Mutations in a nanobody designed against a Moumouvirus ankyrin repeat protein

Target sequence: MDNASRFGNINTLNWWLNSGLKLEYSENSIALCYGDSRDVLNWWINSDLTIKIPNNIIPLLCKEKNVIMLDWWLKSGLKFKFDSDEILRIIYNDLDPDNYHNILKCFENNHIKLGEYKE

Starting nanobody sequence: EVQLLESGGGLVQPGGSLRLSCAASGRTSGLLSQGWFRQAPGKGREFVATINVYFGPTYYGDSVKGRFTISRDNSKNTAYLQMNSLRAEDTAVYYCAAFAQIEVDDDEIRLKTYWGQGTQVTVSS

Predicted starting complex, target first:
């Protein structure tokens, strides 16, 4: 189920849901979705399954360069615990300049100060 | 436990308008979003629209984009779906949905969907 959710394969997710088999899925099913995964999130909502997300979803979304879902989760109202220094390391060490700007802008638009980058 | 009370459905002619309401009550402190799904006879539930409780971003299904508008009154914990330019294919039972945090484990956050009773919308000439 995690791979079907991660790659947005709704038909495979529906097959699992209707199979009568024991459903096994992890917090990775939502956290590691590529791109705009709102259709996958809506599938999980409609499934009546308990939805699992990791406590560290914010740095994971930065690492995956998923600005759309980063913005969605920051606006969700969930209280996330994340280390601003970890986020800054991800931004300055692992991202190309276009994703770097978009990630920083996303935090700014959500009124989150990350501080100064420390090497 | 979030309870959802829906209202505002009914019979309308094609091209007409309806406004649905969904009042959330109970333990609403973990409430993240409200929205609607709809189910026509013999079909699965289809996503219609959602609105986030915080900051208010809205999302729409492709079949309703431009015709339906979701809004929320935060003081009443109530979402509204304004449905304009209604068509026969909009005929369905409309279910309010609420997406809420339930319990936080050390390793993960857990979320659950709560559903309203459903409101019939019928578009017929």
């Amino acid at each position: 189920m995690d791979n079907a959710s991660r790659f947005g394969n709704i038909n495979t997710l529906n097959w699992w849901l209707n199979s009568g088999l024991k459903l096994e899925y992890s917090e990775n099913s939502i956290a590691l979705c590529y791109g705009d995964s709102r259709d996958v999130l809506n599938w999980w909502i409609n499934s009546d399954l308990t939805i699992k997300i990791p406590n560290n979803i914010i740095p994971l979304l930065c690492k995956e360069k998923n600005v759309i879902m980063l913005d969605w989760w920051l606006k969700s109202g969930l209280k996330f615990k994340f280390d601003s220094d970890e986020i800054l390391r991800i931004i300055y060490n692992d991202l190309d300049p276009d994703n770097y700007h978009n990630i920083l802008k996303c935090f700014e638009n959500n009124h989150i100060k990350l501080g100064e980058y420390k090497e | 436990e979030v309870q959802l009370l829906e209202s505002g459905g009914g019979l309308v002619q094609p091209g007409g308008s309806l406004r649905l309401s969904c009042a959330a009550s109970g333990r609403t402190s973990g409430l993240l979003s409200q929205g609607w799904f709809r189910q026509a006879p013999g079909k699965g539930r289809e996503f219609v629209a959602t609105i986030n409780v915080y900051f208010g971003p809205t999302y729409y299904g492709d079949s309703v984009k431009g015709r339906f508008t979701i809004s929320r009154d935060n003081s009443k914990n109530t979402a509204y779906l304004q449905m304009n330019s209604l068509r026969a294919e909009d005929t369905a039972v409309y279910y309010c949905a609420a997406f809420a945090q339930i319990e936080v484990d050390d390793d993960e956050i857990r979320l659950k969907t709560y559903w309203g009773q459903g409101t019939q919308v019928t578009v017929s000439s």

The site combined helical target residues, including Ile45, Asn46, Trp72 and Lys75, with a strand from Ile51 to Pro54 and a loop around Leu78. The nanobody's CDR3 paired with the strand, its CDR2 lay near Trp72 and Lys75, and its framework met the Asn42 to Asp48 stretch.

All structures and binding outcomes here were computed, not measured. Numbering is sequential along each chain rather than following an antibody scheme. Every mutation was in the binder, and each candidate was built from and compared with the reference, the best design up to that point.

The first candidate carried Asn52→Phe, Phe99→Leu and Glu108→Phe. Asn52 had only grazed the target, Phe99 had rested on target Ile45, Ile51 and Trp72, and Glu108 had lain against target Lys52, close to the like-charged Glu27. It outperformed the starting design in silico and became the reference. Phe52 now met target Trp72, Leu99 kept Ile45 and Phe108 kept Lys52, while binder Asp107 gained backbone hydrogen bonding with target Asn55. Relieving charge repulsion and covering the tryptophan were both plausible contributions.

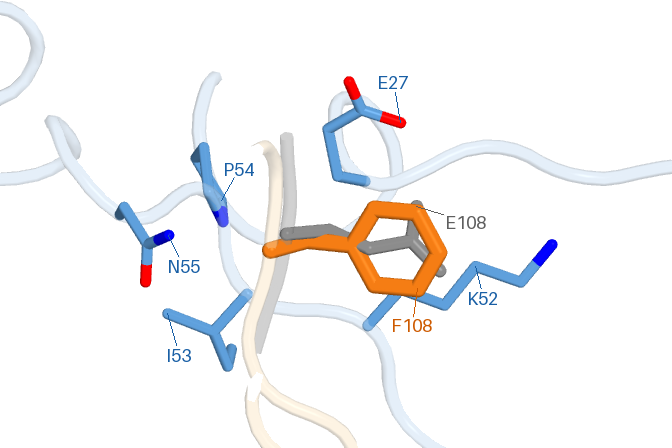
Glu108→Phe beside target Glu27, Lys52 and Pro54, with the old side chain gray, the new one orange and target residues blue. Dashes in these pictures mark polar contacts in a single prediction; only those that persist from model to model count as bonds in the text.

Leu32→His, Leu99→Glu and Asp107→Thr came next. Leu32 had touched target Leu78, Leu99 had touched Ile45, and Asp107 had bonded to Asn55 through the backbone. This candidate underperformed heavily in silico, and no reliable binding mode emerged. Replacing leucines with polar or charged groups beside hydrophobic target residues was probably costly.

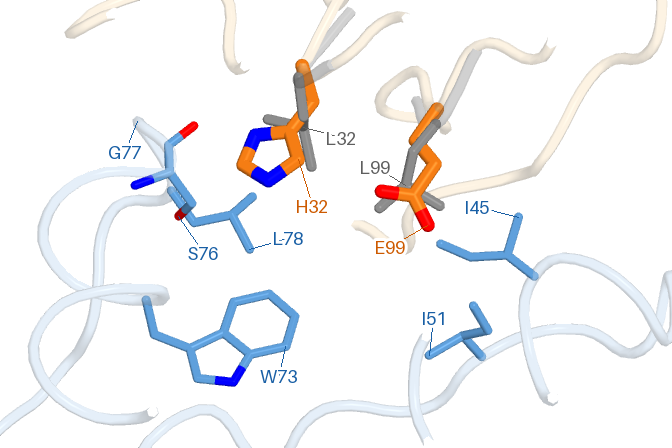
Leu32→His and Leu99→Glu overlaid on the reference pose, near target Ile45, Ile51 and Leu78.

Another candidate combined Tyr59→Arg, Ile109→Val and Leu111→Glu. Tyr59 had contacted target Arg38 and Trp72. Ile109 and Leu111 had paired with the backbone of target Ile53 and Ile51, respectively, and both had reached Leu78. In silico it underperformed by a wide margin and could not be placed with confidence. Arg59 would have faced another arginine, and Glu111 a hydrophobic patch, so either could have been responsible.

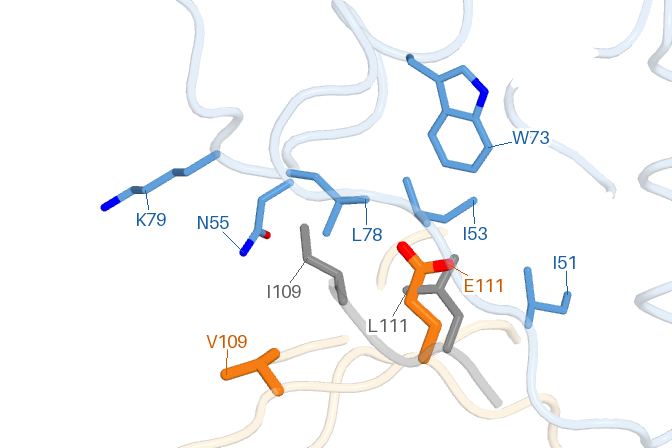
Leu111→Glu and Ile109→Val overlaid on the reference pose, near target Ile51, Ile53, Trp73 and Leu78.

Tyr54→Asp, Ile109→Trp and Thr113→Tyr were tried together. Tyr54 had lain over target Gly77, Ile109 against Leu78, and Thr113 against Ile45, whose backbone it also hydrogen-bonded. The candidate greatly underperformed in silico, and its position on the target was uncertain. The large rings at 109 and 113 may have crowded the interface, although lost aromatic cover at 54 could also have mattered.

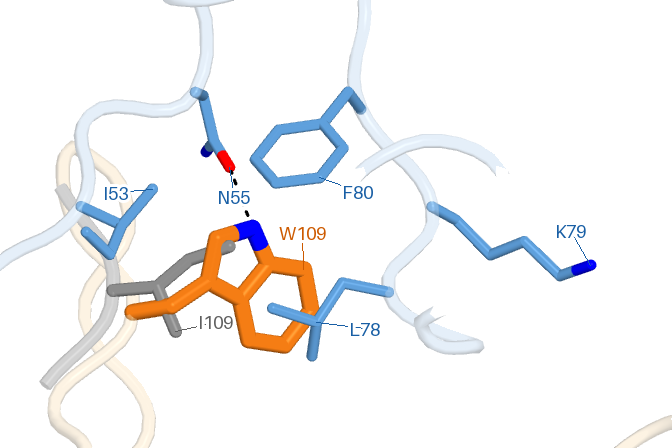
Ile109→Trp near target Ile53, Asn55, Leu78 and Phe80.

Leu99→Val and Thr113→Ile changed two residues that had both touched target Ile45. The pair underperformed severely in silico, leaving no dependable model of the complex. Valine has less reach than leucine, and isoleucine lacks threonine's hydroxyl, so these modest changes may have loosened the hold on Ile45.

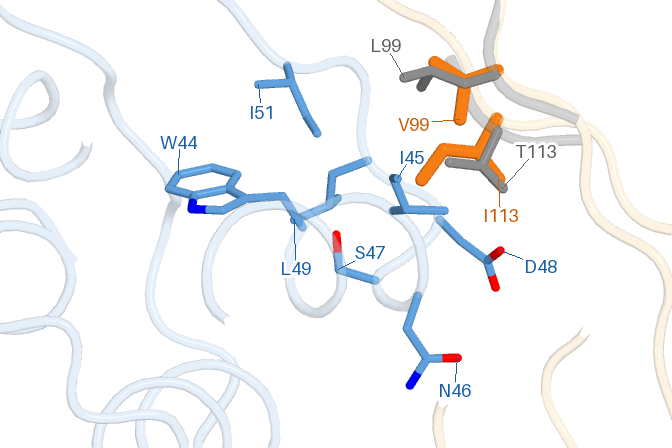
Thr113→Ile and Leu99→Val around target Ile45, Asn46 and Ile51.

The next candidate paired Tyr54→Pro, at the contact with target Gly77, and Asp107→Gln, at the backbone link to Asn55. It underperformed the reference in silico. Gln107 preserved that link, but Pro54 only brushed target Lys75. Binder Thr50 gained a hydrogen bond to target Asn42, while framework Arg45 lost one to Asn46. Losing the tyrosine's flat cover over the glycine seemed the likelier cause.

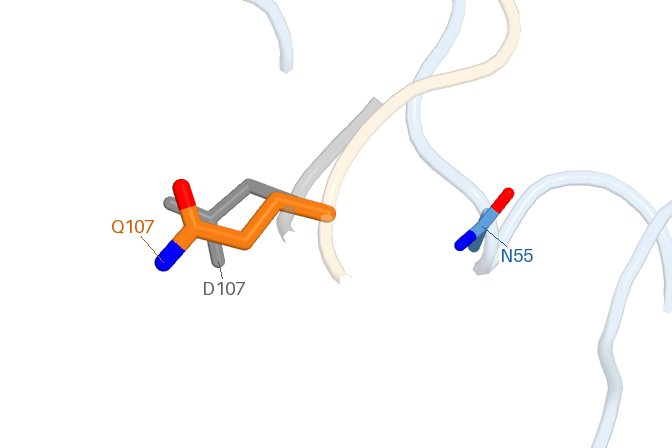
Asp107→Gln beside target Asn55.

Phe55→Ser and Arg110→Asp followed. Phe55 had leaned on target Lys75, and Arg110 had touched target Thr50 while sitting near the positive Lys52. This candidate outperformed the reference in silico, and both mutations were carried forward. Ser55 hydrogen-bonded to the backbone of Lys75, and Asp110 kept the Thr50 contact and formed a salt bridge with Lys52. Turning repulsion into attraction was a likely benefit, although the serine's share could not be separated from it.

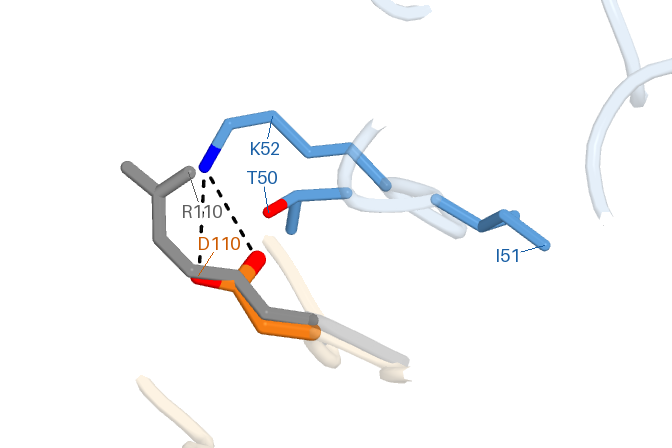
Arg110→Asp beside target Thr50, Ile51 and Lys52.

Leu32→Met and Ser55→Thr altered a residue touching target Ser76 and Leu78 and the one bonded to Lys75. The candidate performed on a par with the reference in silico and was not adopted. Met32 kept the same partners, and Thr55 retained the hydrogen bond while adding nonpolar contact with Lys75. Both positions apparently tolerated a substitute of similar chemistry.

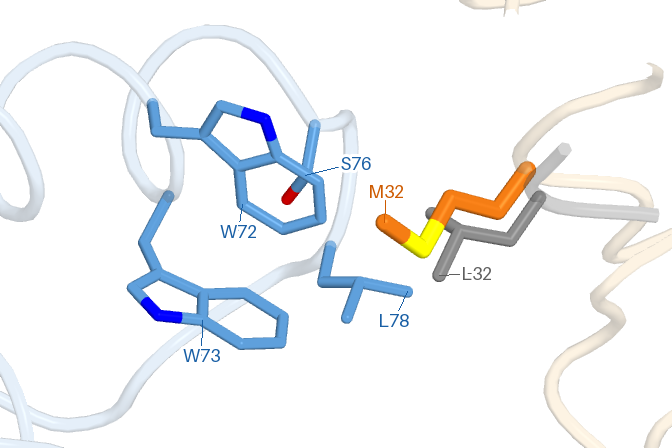
Leu32→Met near target Trp72, Trp73, Ser76 and Leu78.

Phe52→Ile, Tyr59→Ala and Asp110→Glu were then combined. Phe52 had touched target Trp72 and Ser76, Tyr59 had contacted Arg38 and Trp72 and hydrogen-bonded to Asp39, and Asp110 had bridged to Lys52. The result underperformed sharply in silico, with no trustworthy placement. Alanine could supply neither the ring nor the hydroxyl of Tyr59, a plausible cause, though the other mutations may have contributed.

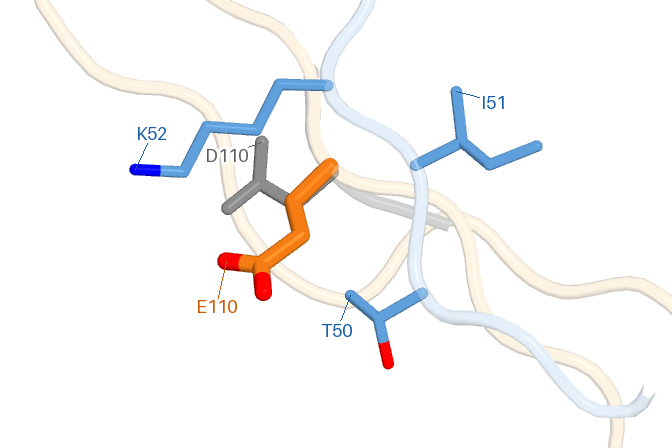
Asp110→Glu beside target Thr50, Ile51 and Lys52.

A further candidate carried Ser55→Trp, Tyr59→Asn and Phe108→Tyr. Ser55 had bonded to target Lys75, Tyr59 had engaged Arg38, Asp39 and Trp72, and Phe108 had rested against Glu27, Lys52 and Pro54. It underperformed by a large margin in silico. Trp55 touched target Trp72 and Lys75 without the hydrogen bond, Asn59 retained only Arg38, and Tyr108 bonded to Glu27 but left Pro54. The losses in CDR2 probably outweighed the new contacts.

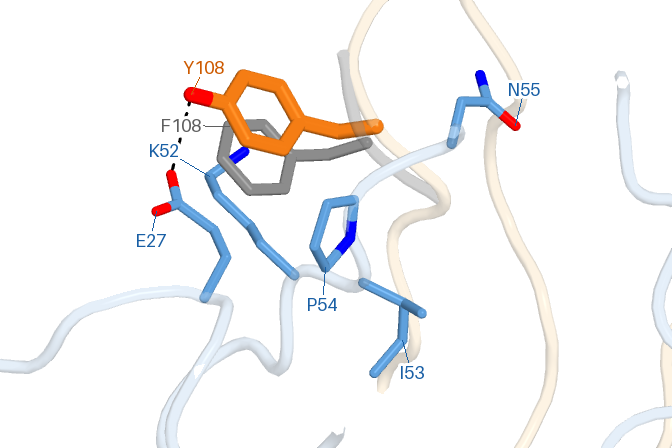
Phe108→Tyr beside target Glu27, Lys52 and Pro54.

Phe52→Leu, Ile109→Phe and Leu111→Tyr formed the next set. Phe52 had met target Trp72 and Ser76. Along the paired strand, Ile109 had touched target Asn55, Leu78 and Phe80, and Leu111 had touched Ile51 and Ile53. In silico the candidate outperformed the reference and replaced it. Leu52 and Phe109 kept their predecessors' partners, Tyr111 lay against target Ile53 and Leu78, and the strand pairing survived. Binder Tyr59 also reached target Asp36. The aromatic rings may have filled the hydrophobic patch more fully, although the contacts changed too little to establish this.

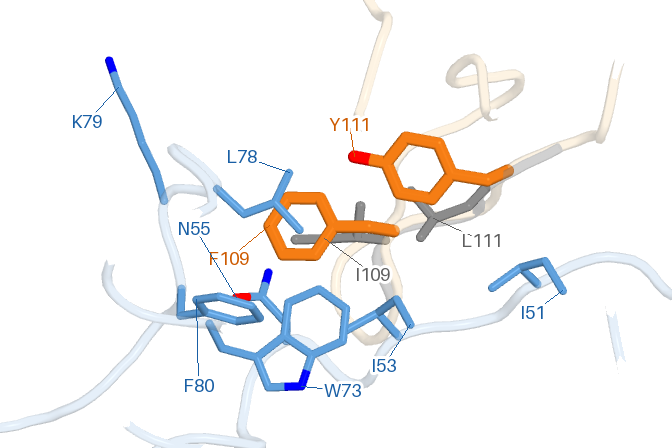
Ile109→Phe and Leu111→Tyr among target Ile51, Ile53, Leu78 and Phe80.

Leu52→Ile, Ile102→Leu and Phe108→Ala were tested together. Leu52 had contacted target Trp72 and Ser76, Ile102 had scarcely reached Thr50, and Phe108 had covered Tyr25, Lys52 and Pro54. This candidate markedly underperformed in silico. Contacts at binder positions 52 and 102 were unchanged, whereas Ala108 lost the ring's packing and made only a backbone hydrogen bond to target Asn55. Binder Asp107 lost its own link to Asn55, and Phe109 left Leu78. Removing the ring at 108 probably unsettled this part of CDR3.

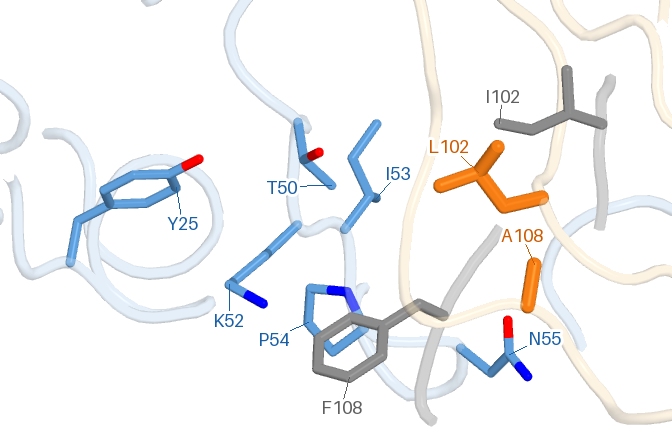
Phe108→Ala and Ile102→Leu near target Tyr25, Thr50, Lys52 and Pro54.

Another set comprised Tyr54→Asp, Phe109→Tyr and Asp110→Glu. Tyr54 had covered target Ser76 and Gly77, Phe109 had touched Asn55, Leu78 and Phe80, and Asp110 had met Thr50 and Lys52. It underperformed in silico. Tyr109 kept its contacts and added a hydrogen bond to the backbone of target Lys79, but Asp54 retained only Gly77, and Glu110 lost the salt bridge. The longer acid apparently could not be positioned as well against Lys52.

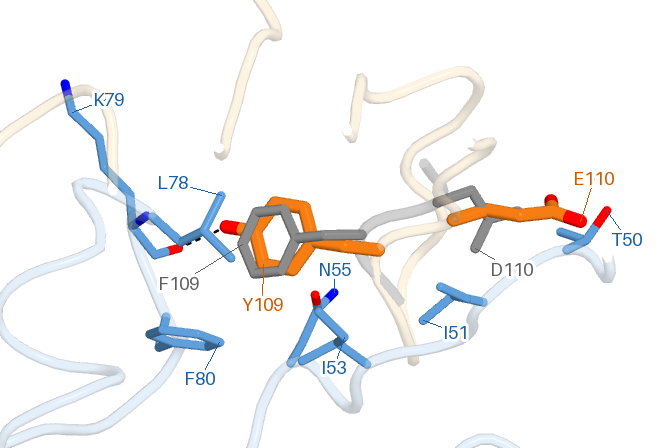
Phe109→Tyr and Asp110→Glu near target Thr50, Ile53, Leu78 and Lys79.

Ser55→Arg, Phe109→Leu and Asp110→Gly changed the residues that had bonded to target Lys75, covered Asn55, Leu78 and Phe80, and bridged to Lys52, respectively. The candidate underperformed badly in silico. Arg55 exchanged the bond to Lys75 for one to target Asn110, Leu109 lost contact with Asn55, and Gly110 only skimmed Ile51. The missing salt bridge, and a more flexible backbone within the paired strand, were likely contributors.

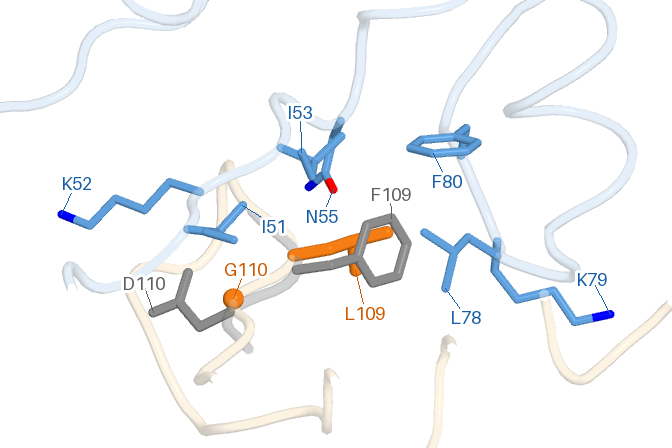
Phe109→Leu and Asp110→Gly near target Ile51, Lys52, Leu78 and Phe80.

Thr58→Phe was combined with Phe109→Tyr. Thr58 had made only marginal contact with target Arg38 and Trp72, while Phe109 had lain against Asn55, Leu78 and Phe80. In silico this pair underperformed drastically, and no credible complex was obtained. Tyr109 had fitted the interface in an earlier candidate, so suspicion fell on the bulky Phe58, although neither mutation was tested alone.

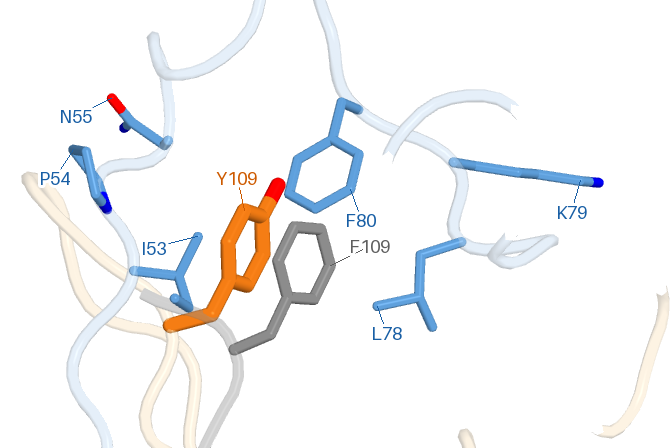
Phe109→Tyr near target Ile53, Asn55, Leu78 and Phe80.

The best design overall was the reference established by Phe52→Leu, Ile109→Phe and Leu111→Tyr, which also retained Ser55, Leu99, Phe108 and Asp110. It far outperformed the starting nanobody in silico, and its interface was predicted with confidence.

Final nanobody sequence: EVQLLESGGGLVQPGGSLRLSCAASGRTSGLLSQGWFRQAPGKGREFVATILVYSGPTYYGDSVKGRFTISRDNSKNTAYLQMNSLRAEDTAVYYCAALAQIEVDDDFFDYKTYWGQGTQVTVSS

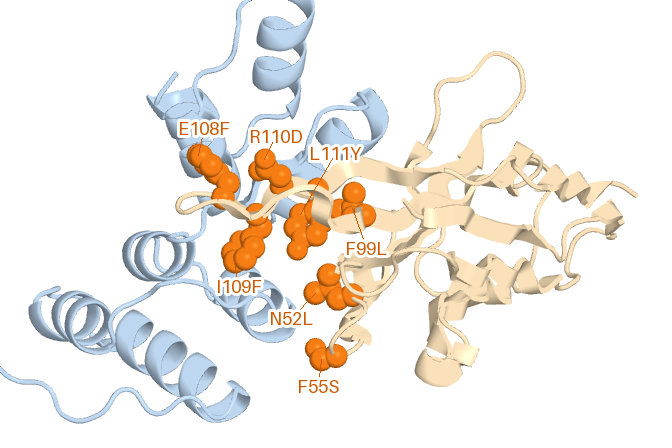
The final complex, with the target pale blue, the binder pale orange and side chains that differ from the start shown as orange spheres.

For this target, the predictions favored a CDR3 paired through its backbone with Ile51, Ile53 and Asn55. They favored phenylalanine at binder position 108 over target Tyr25, Lys52 and Pro54, aromatic residues at 109 and 111 against the Leu78 patch, and a short acid at 110 facing Lys52. Leu99 and Thr113 covered target Ile45, supported by the unchanged framework residues Phe37, Arg45 and Trp115. Around target Trp72 and its neighbors, the preferred binder residues were leucine or methionine at 32, leucine or phenylalanine at 52, tyrosines at 54 and 59, and a small hydroxyl-bearing residue at 55.

Because mutations came in groups, these preferences remained inferences. The predictions argued against like charges near target Glu27, Arg38 or Lys52, charged groups against the hydrophobic patches, and removal of the rings at binder positions 54, 59 and 108. They also disfavored excess bulk at 55, 58 or 113, tryptophan at 109, and even conservative changes such as isoleucine at 52, valine at 99 or glutamate at 110.